User: The target is a DUF5615 family PIN-like protein from Pseudomonadota.

Target sequence: MKLLLDQNLSRRLLPQLQREFPGSSQVALLGLDQALDTDIWTFAQRDGFAIATKDADFVELSLMRGFPPKIVWINLGNVSNAFLASRLAASIEAIRAFLASDAEGILEIE

Starting nanobody, numbered sequentially along the chain: QVQLVESGGGLVQAGGSLRLSCAASERTIRKYTMGWFRQAPGKEREFVAAILAVTGRTDYADSVKGRFTISRDNNKNTISLQMNSLKPEDTAVYYCAALHLSRGGIFRENVDHWGQGTQVTVSS

Structure prediction before any mutation:
Amino acid sequence: MKLLLDQNLSRRLLPQLQREFPGSSQVALLGLDQALDTDIWTFAQRDGFAIATKDADFVELSLMRGFPPKIVWINLGNVSNAFLASRLAASIEAIRAFLASDAEGILEIE
Amino acid sequence: QVQLVESGGGLVQAGGSLRLSCAASERTIRKYTMGWFRQAPGKEREFVAAILAVTGRTDYADSVKGRFTISRDNNKNTISLQMNSLKPEDTAVYYCAALHLSRGGIFRENVDHWGQGTQVTVSS
Repeated sequence: MKLLLDQNLSRRLLPQLQREFPGSSQVALLGLDQALDTDIWTFAQRDGFAIATKDADFVELSLMRGFPPKIVWINLGNVSNAFLASRLAASIEAIRAFLASDAEGILEIE
Repeated sequence: QVQLVESGGGLVQAGGSLRLSCAASERTIRKYTMGWFRQAPGKEREFVAAILAVTGRTDYADSVKGRFTISRDNNKNTISLQMNSLKPEDTAVYYCAALHLSRGGIFRENVDHWGQGTQVTVSS
């Protein structure tokens, strides 16, 4: 139950996410900031990450390939980092239940 | 909830064409991956083609690539499957399917709603 944040999600989100999901990281911290989406997918599958992203490309990969990895899809539009952080904080229990489920591969936060 | 109604099946000679249609009952279908599965006698239901939720990208089983084309008419909540260059091994009951995007995978086990099926028979 750990999250890998895609490049377009701020590393400033990690302290709160790491408290709730120990081992969570961000692609730049793992040297994946220039990796292809398919390489990030394979890494997340292998290393037990769910992927948190704003990008529909990971949603598309999940629809084609299934899970693992699970996808937390942040579909909030153009919002401040503060609003995004607040919405994620409000979604922690939903994310926890989703990560523990074996029935769903994509959680949309909208 | 979502109800799916197929049409367009029938008997056709090898090399021929058929067009299947599936009407969906609800406007919220945009968050569903929509597609077609088929089941030959004595075999399990298998994936044929889909239009993905969100992006609308199409995906096809290898056995039908280049011969089948899936399309969507969002104004009428309808998907269609154009089947060209039909072969006897395409003989099956074809089922329209809807999978909510949360499922994360185009697998038979993830289908939330099935149509009743339409028979396609390709004679040699």

Reply: All structures and binding outcomes here are computational predictions, and none has been measured.

User: The first trial is F107→Y, in the binder's CDR3. Is it a stronger binder, a weaker binder or no change?

Reply: No change is predicted. F107 lies against target R65 and G66, whereas tyrosine hydrogen-bonds to the R65 backbone. Elsewhere, binder T55 loses its hydrogen bond to target E60, and binder I106 stops packing against target L63, so gains and losses may cancel. The starting design remains the running best.

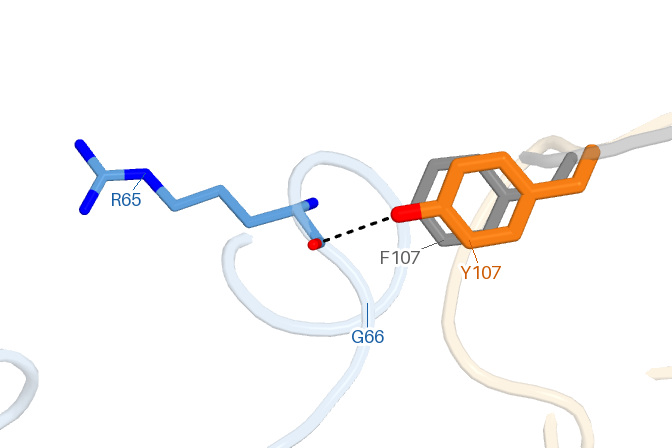
F107→Y near target R65 and G66, with the old side chain gray, the new one orange and target residues blue. Dashes in these pictures mark polar contacts in a single prediction; a bond that most other predictions lack is treated as absent in the text.

User: Does L101→M, also in CDR3, reduce affinity for the target?

Reply: No, predicted affinity holds steady. Leucine rests on target I106, while methionine reaches target W73 instead, and binder I106 again loses its packing with target L63. One hydrophobic contact seems to substitute for another. Leucine stays.

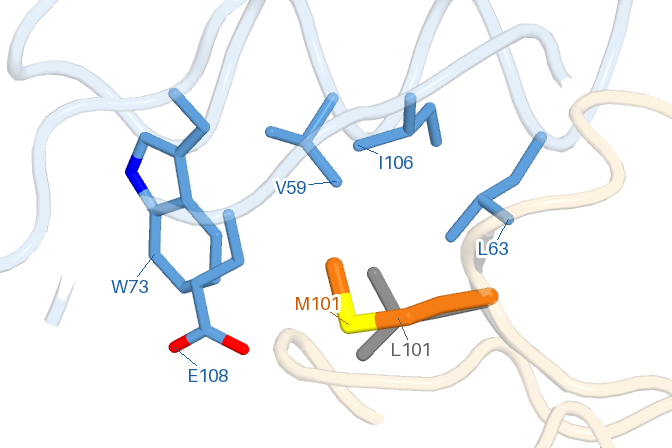
L101→M with target V59, L63, W73, I106 and E108.

User: I106→T in the binder's CDR3 would impair recognition of the target. True?

Reply: Not true; recognition is predicted to improve. Isoleucine packs against target L63 and shares a backbone hydrogen bond with it, whereas threonine sits against target R65. Binder G105 also loses its backbone bond to target S62, and binder F107 leaves target G66. These losses don't explain the gain, though a smaller, polar residue may suit the arginine's surroundings. This becomes the running best.

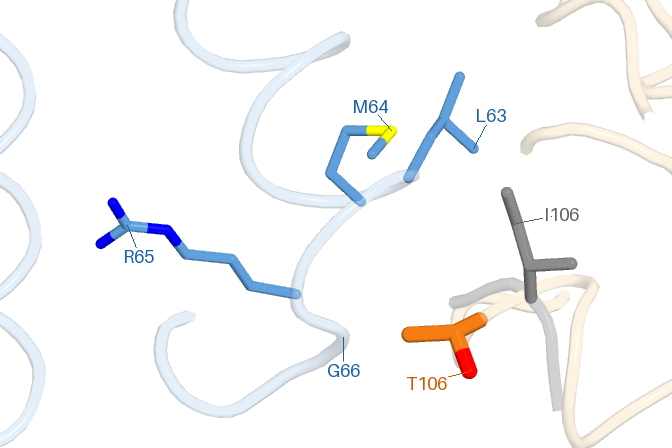
I106→T with target L63, M64, R65 and G66.

User: Rank R57→K, in CDR2, against the running best. Which binds more strongly?

Reply: Neither; they look equivalent in the predictions. Arginine packs against target E60 and forms a salt bridge with it. Lysine keeps only the packing, which suggests the bridge adds little. Arginine is retained.

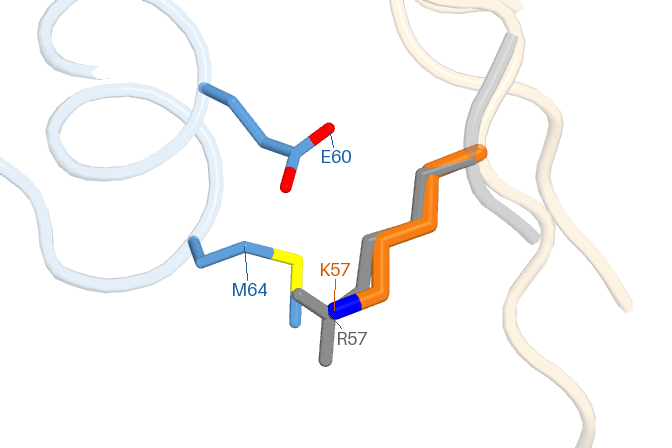
R57→K with target E60 and M64.

User: Imagine the running best with A53→G + D59→Q, both in CDR2. How would affinity compare?

Reply: Predicted affinity is lower. Position 53 grazes target L63 either way, and glutamine brushes target M64 where aspartate has no stable contact. Binder L101 even gains contacts with target L63 and W73. Glycine might loosen the loop, but the contacts don't account for the drop, and neither mutation can be singled out. Both are discarded.

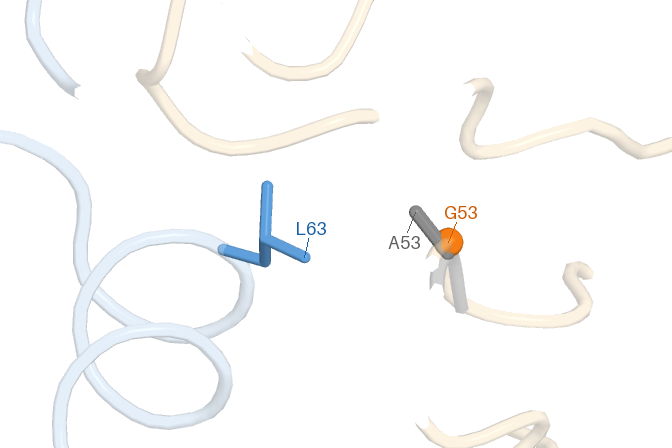
A53→G beside target L63.

User: Where does G104→A + V111→P, in CDR3, belong: stronger, weaker or unchanged?

Reply: Stronger, by prediction. Glycine only skims target F67 and G105. Alanine settles against target F67 and A103 and makes a backbone hydrogen bond with the latter. Position 111 has no lasting target contact before or after. The added methyl may fill a small space while proline stiffens the loop, but their shares can't be separated. Both join the running best.

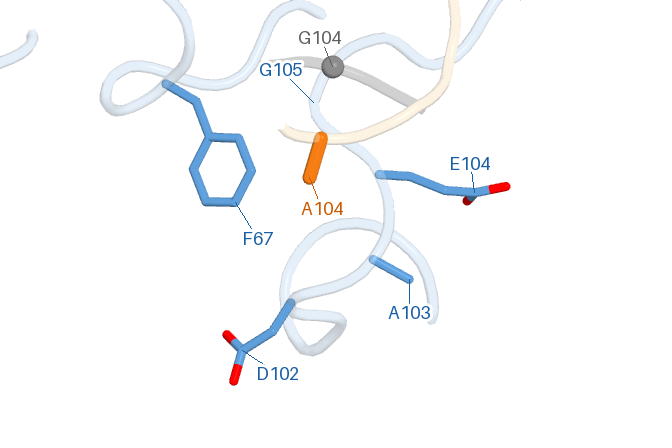
G104→A with target F67, D102, A103, E104 and G105.

User: Does V54→I + S102→N, in CDR2 and CDR3 respectively, reduce affinity?

Reply: Yes, predicted affinity falls sharply. Position 54 still leans on target W73, and position 102 keeps its backbone hydrogen bond to target G105, so the contacts offer no explanation. Both replacements are larger, and crowding at either site is possible. Neither is kept.

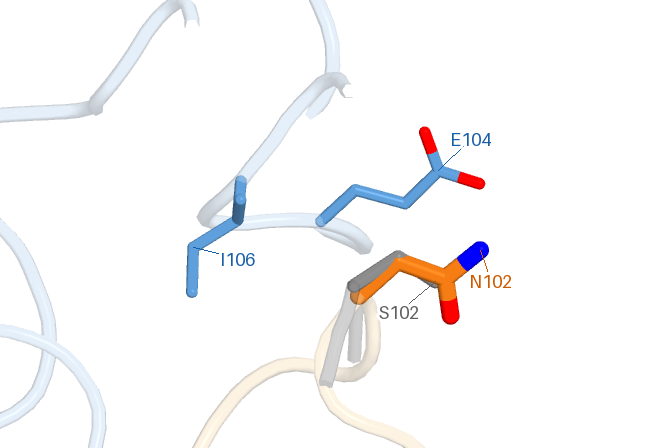
S102→N with target E104 and I106.

User: D59→G in CDR2 + R103→M in CDR3 would impair recognition. True?

Reply: True, recognition is expected to suffer. Glycine gives up the aspartate's faint contact with target M64. Arginine brushes target A103, E104 and G105, and methionine loses E104 from that set. Removing a positive charge near a glutamate could matter, although this pair doesn't isolate it. The running best stands.

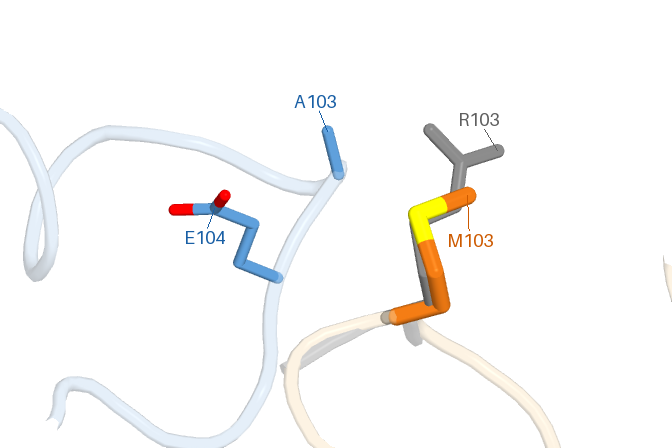
R103→M with target A103 and E104.

User: Which binds more strongly, the running best or its CDR3 variant L101→F + S102→F?

Reply: The running best, by a wide predicted margin. F101 keeps leucine's contact with target I106 and adds target E108. F102 keeps the backbone bond to target G105 and adds packing on target E104. Despite these extra contacts, two adjacent rings may be too bulky here, so the pair is set aside.

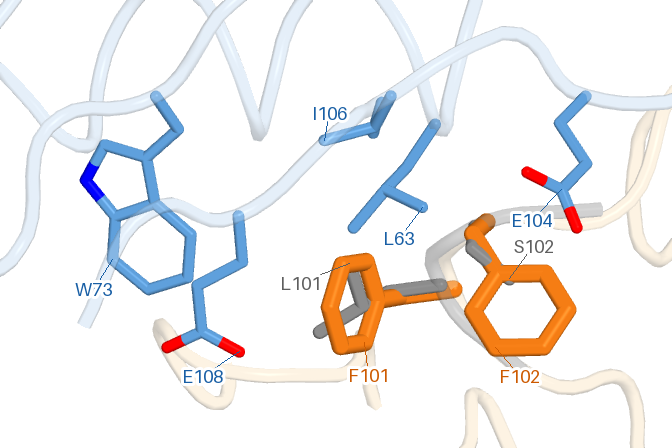
L101→F + S102→F with target L63, W73, E104, I106 and E108.

User: Suppose the only difference from the running best is R103→H. What happens to affinity?

Reply: It is predicted to drop. Of arginine's light contacts with target A103, E104 and G105, histidine retains only the first. Histidine is shorter and mostly uncharged, and like methionine it misses E104, so a long, positive side chain may help near that acid. Arginine stays.

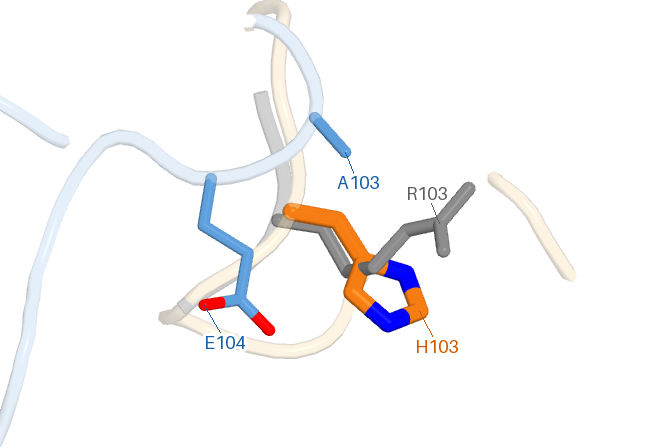
R103→H with target A103 and E104.

User: Sort K31→G, in CDR1: stronger, weaker or no change?

Reply: Much weaker, according to the prediction. Lysine forms salt bridges with target E108 and E110. Glycine has no stable target contact, and binder T55 also loses its packing against target E60. The lysine probably anchors CDR1 to this acidic pair, and it is retained.

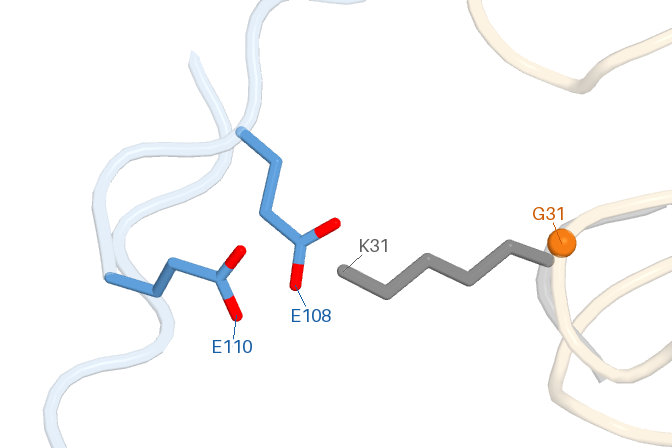
K31→G with target E108 and E110.

User: Does T33→A, also in CDR1, lower affinity?

Reply: Yes, the computed decrease is large. Threonine only grazes target L63, and alanine loses that touch. So faint a contact hardly explains the result; threonine may also support the neighboring binder loops. It stays.

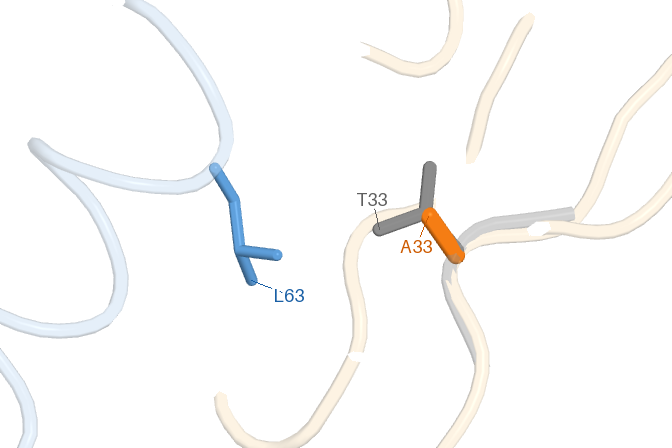
T33→A beside target L63.

User: L101→P would impair recognition. True or false?

Reply: True, and severely in the prediction. Leucine packs against target I106, but with proline no reliable bound arrangement emerges, so its contacts can't be described. Proline shortens the hydrophobic reach and constrains the backbone next to binder S102, either of which could disrupt CDR3. It is not adopted.

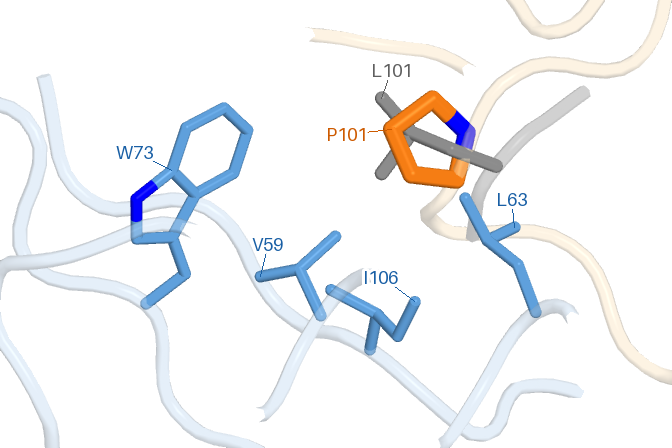
L101→P with target V59, L63, W73 and I106.

User: Rank L99→K, in CDR3, against the running best.

Reply: The variant is predicted to bind more strongly. Neither leucine nor lysine makes a persistent target contact, so the interface doesn't reveal why. Lysine might influence the loop's shape or complement the target's acidic residues from a distance. The running best now includes it.

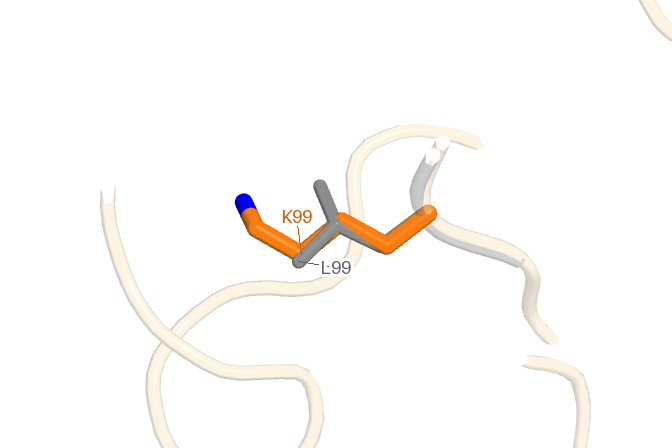
L99→K, with no target residue close enough to be drawn.

User: Imagine V54→L as the only mutation to that running best. How does affinity compare?

Reply: Expected affinity is lower. Valine rests against target W73, and leucine reaches both W73 and target V59. The site may fit a compact side chain best, which would also be consistent with the earlier pair containing isoleucine. Valine remains.

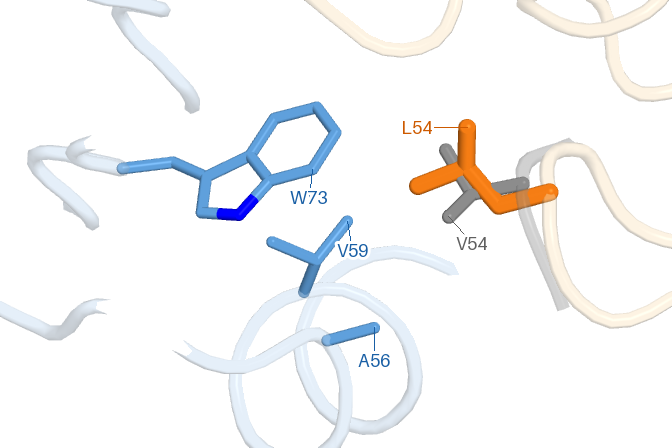
V54→L with target A56, V59 and W73.

User: Is S102→L a stronger binder, a weaker one or no different?

Reply: A far weaker one, as modelled. Serine's backbone hydrogen-bonds to target G105; leucine loses that bond and packs against target I106. The asparagine and phenylalanine variants keep the bond yet also fare badly, albeit alongside other mutations. Limited room would fit all three results, and serine is kept.

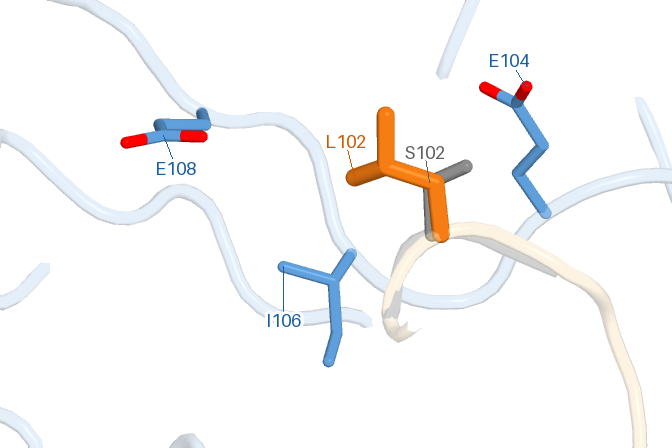
S102→L with target E104, I106 and E108.

User: Does L52→A, in CDR2, reduce affinity?

Reply: Yes, predicted affinity drops steeply. Leucine lies across E60, L63 and M64 on a target helix, while alanine just reaches L63. Shortening the side chain probably leaves a largely hydrophobic patch uncovered. Leucine stays.

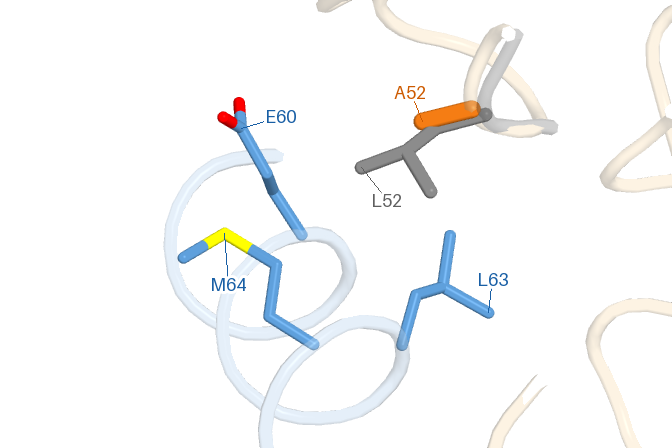
L52→A with target E60, L63 and M64.

User: R57→G would impair recognition. Is that true?

Reply: Not true; predicted recognition is about the same. Glycine loses both the packing and the salt bridge with target E60, while binder T55 gains a contact with target A56. Together with the lysine result, this suggests the bridge is dispensable. With no gain, the running best keeps arginine.

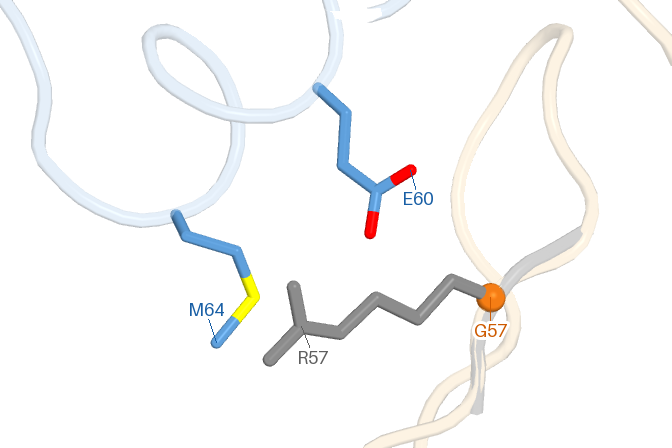
R57→G with target E60 and M64.

User: Which binds more strongly, L101→T or the running best?

Reply: The running best is predicted to be far stronger. Threonine touches target L63 but gives up leucine's contact with target I106. Since methionine is tolerated without that contact, the likelier need is a fairly long, nonpolar side chain, which threonine lacks. Leucine is retained.

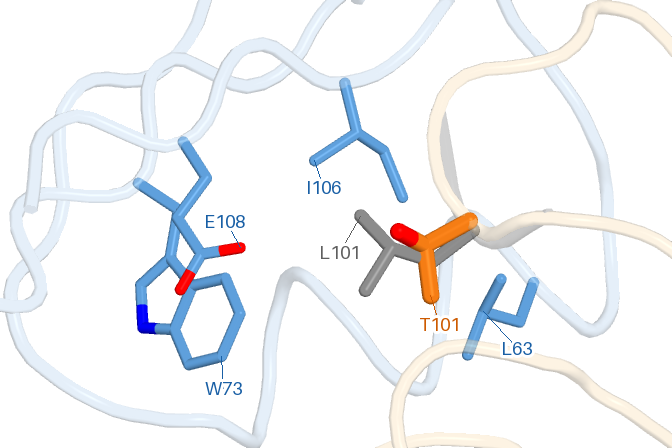
L101→T with target L63, W73, I106 and E108.

User: Which design is best overall?

Reply: The one carrying L99→K + G104→A + I106→T + V111→P. It is predicted to bind far better than the starting design, and its interface is modelled with confidence.

Final sequence: QVQLVESGGGLVQAGGSLRLSCAASERTIRKYTMGWFRQAPGKEREFVAAILAVTGRTDYADSVKGRFTISRDNNKNTISLQMNSLKPEDTAVYYCAAKHLSRAGTFRENPDHWGQGTQVTVSS

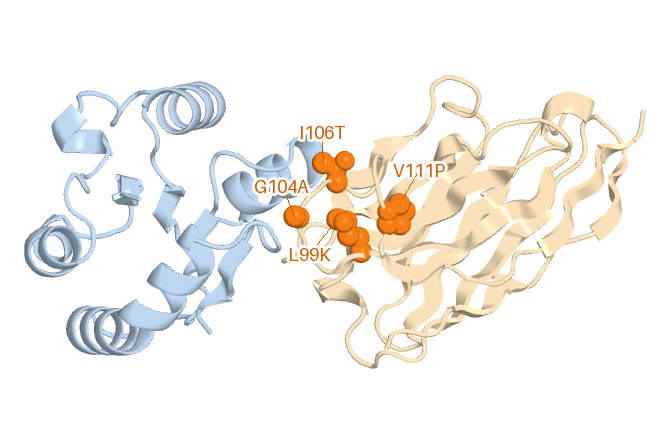
The whole final complex, with the target pale blue, the binder pale orange and side chains that differ from the start as orange spheres.

User: What does this target want from a binder?

Reply: The predictions favor a positive side chain at binder position 31, facing target E108 and E110, and hydrophobic residues of the right size nearby. Binder L52 covers target E60, L63 and M64, compact V54 meets target W73, and leucine or methionine suits binder position 101. Binder T55 hydrogen-bonds to target E60, though it is never mutated.

In CDR3, they favor small residues at the contact points: S102 bonding to the backbone of target G105, A104 against target F67 and A103, and T106 beside target R65. A104's benefit is seen only together with binder P111. Binder T33, K99 and R103 are also preferred despite little or no direct contact, whereas position 57 tolerates lysine or glycine and position 107 tolerates tyrosine.

The predictions argue against stripping back binder K31, T33 or L52, enlarging positions 54 or 102, and placing proline or threonine at 101. Extra contacts alone are no guarantee of better predicted binding.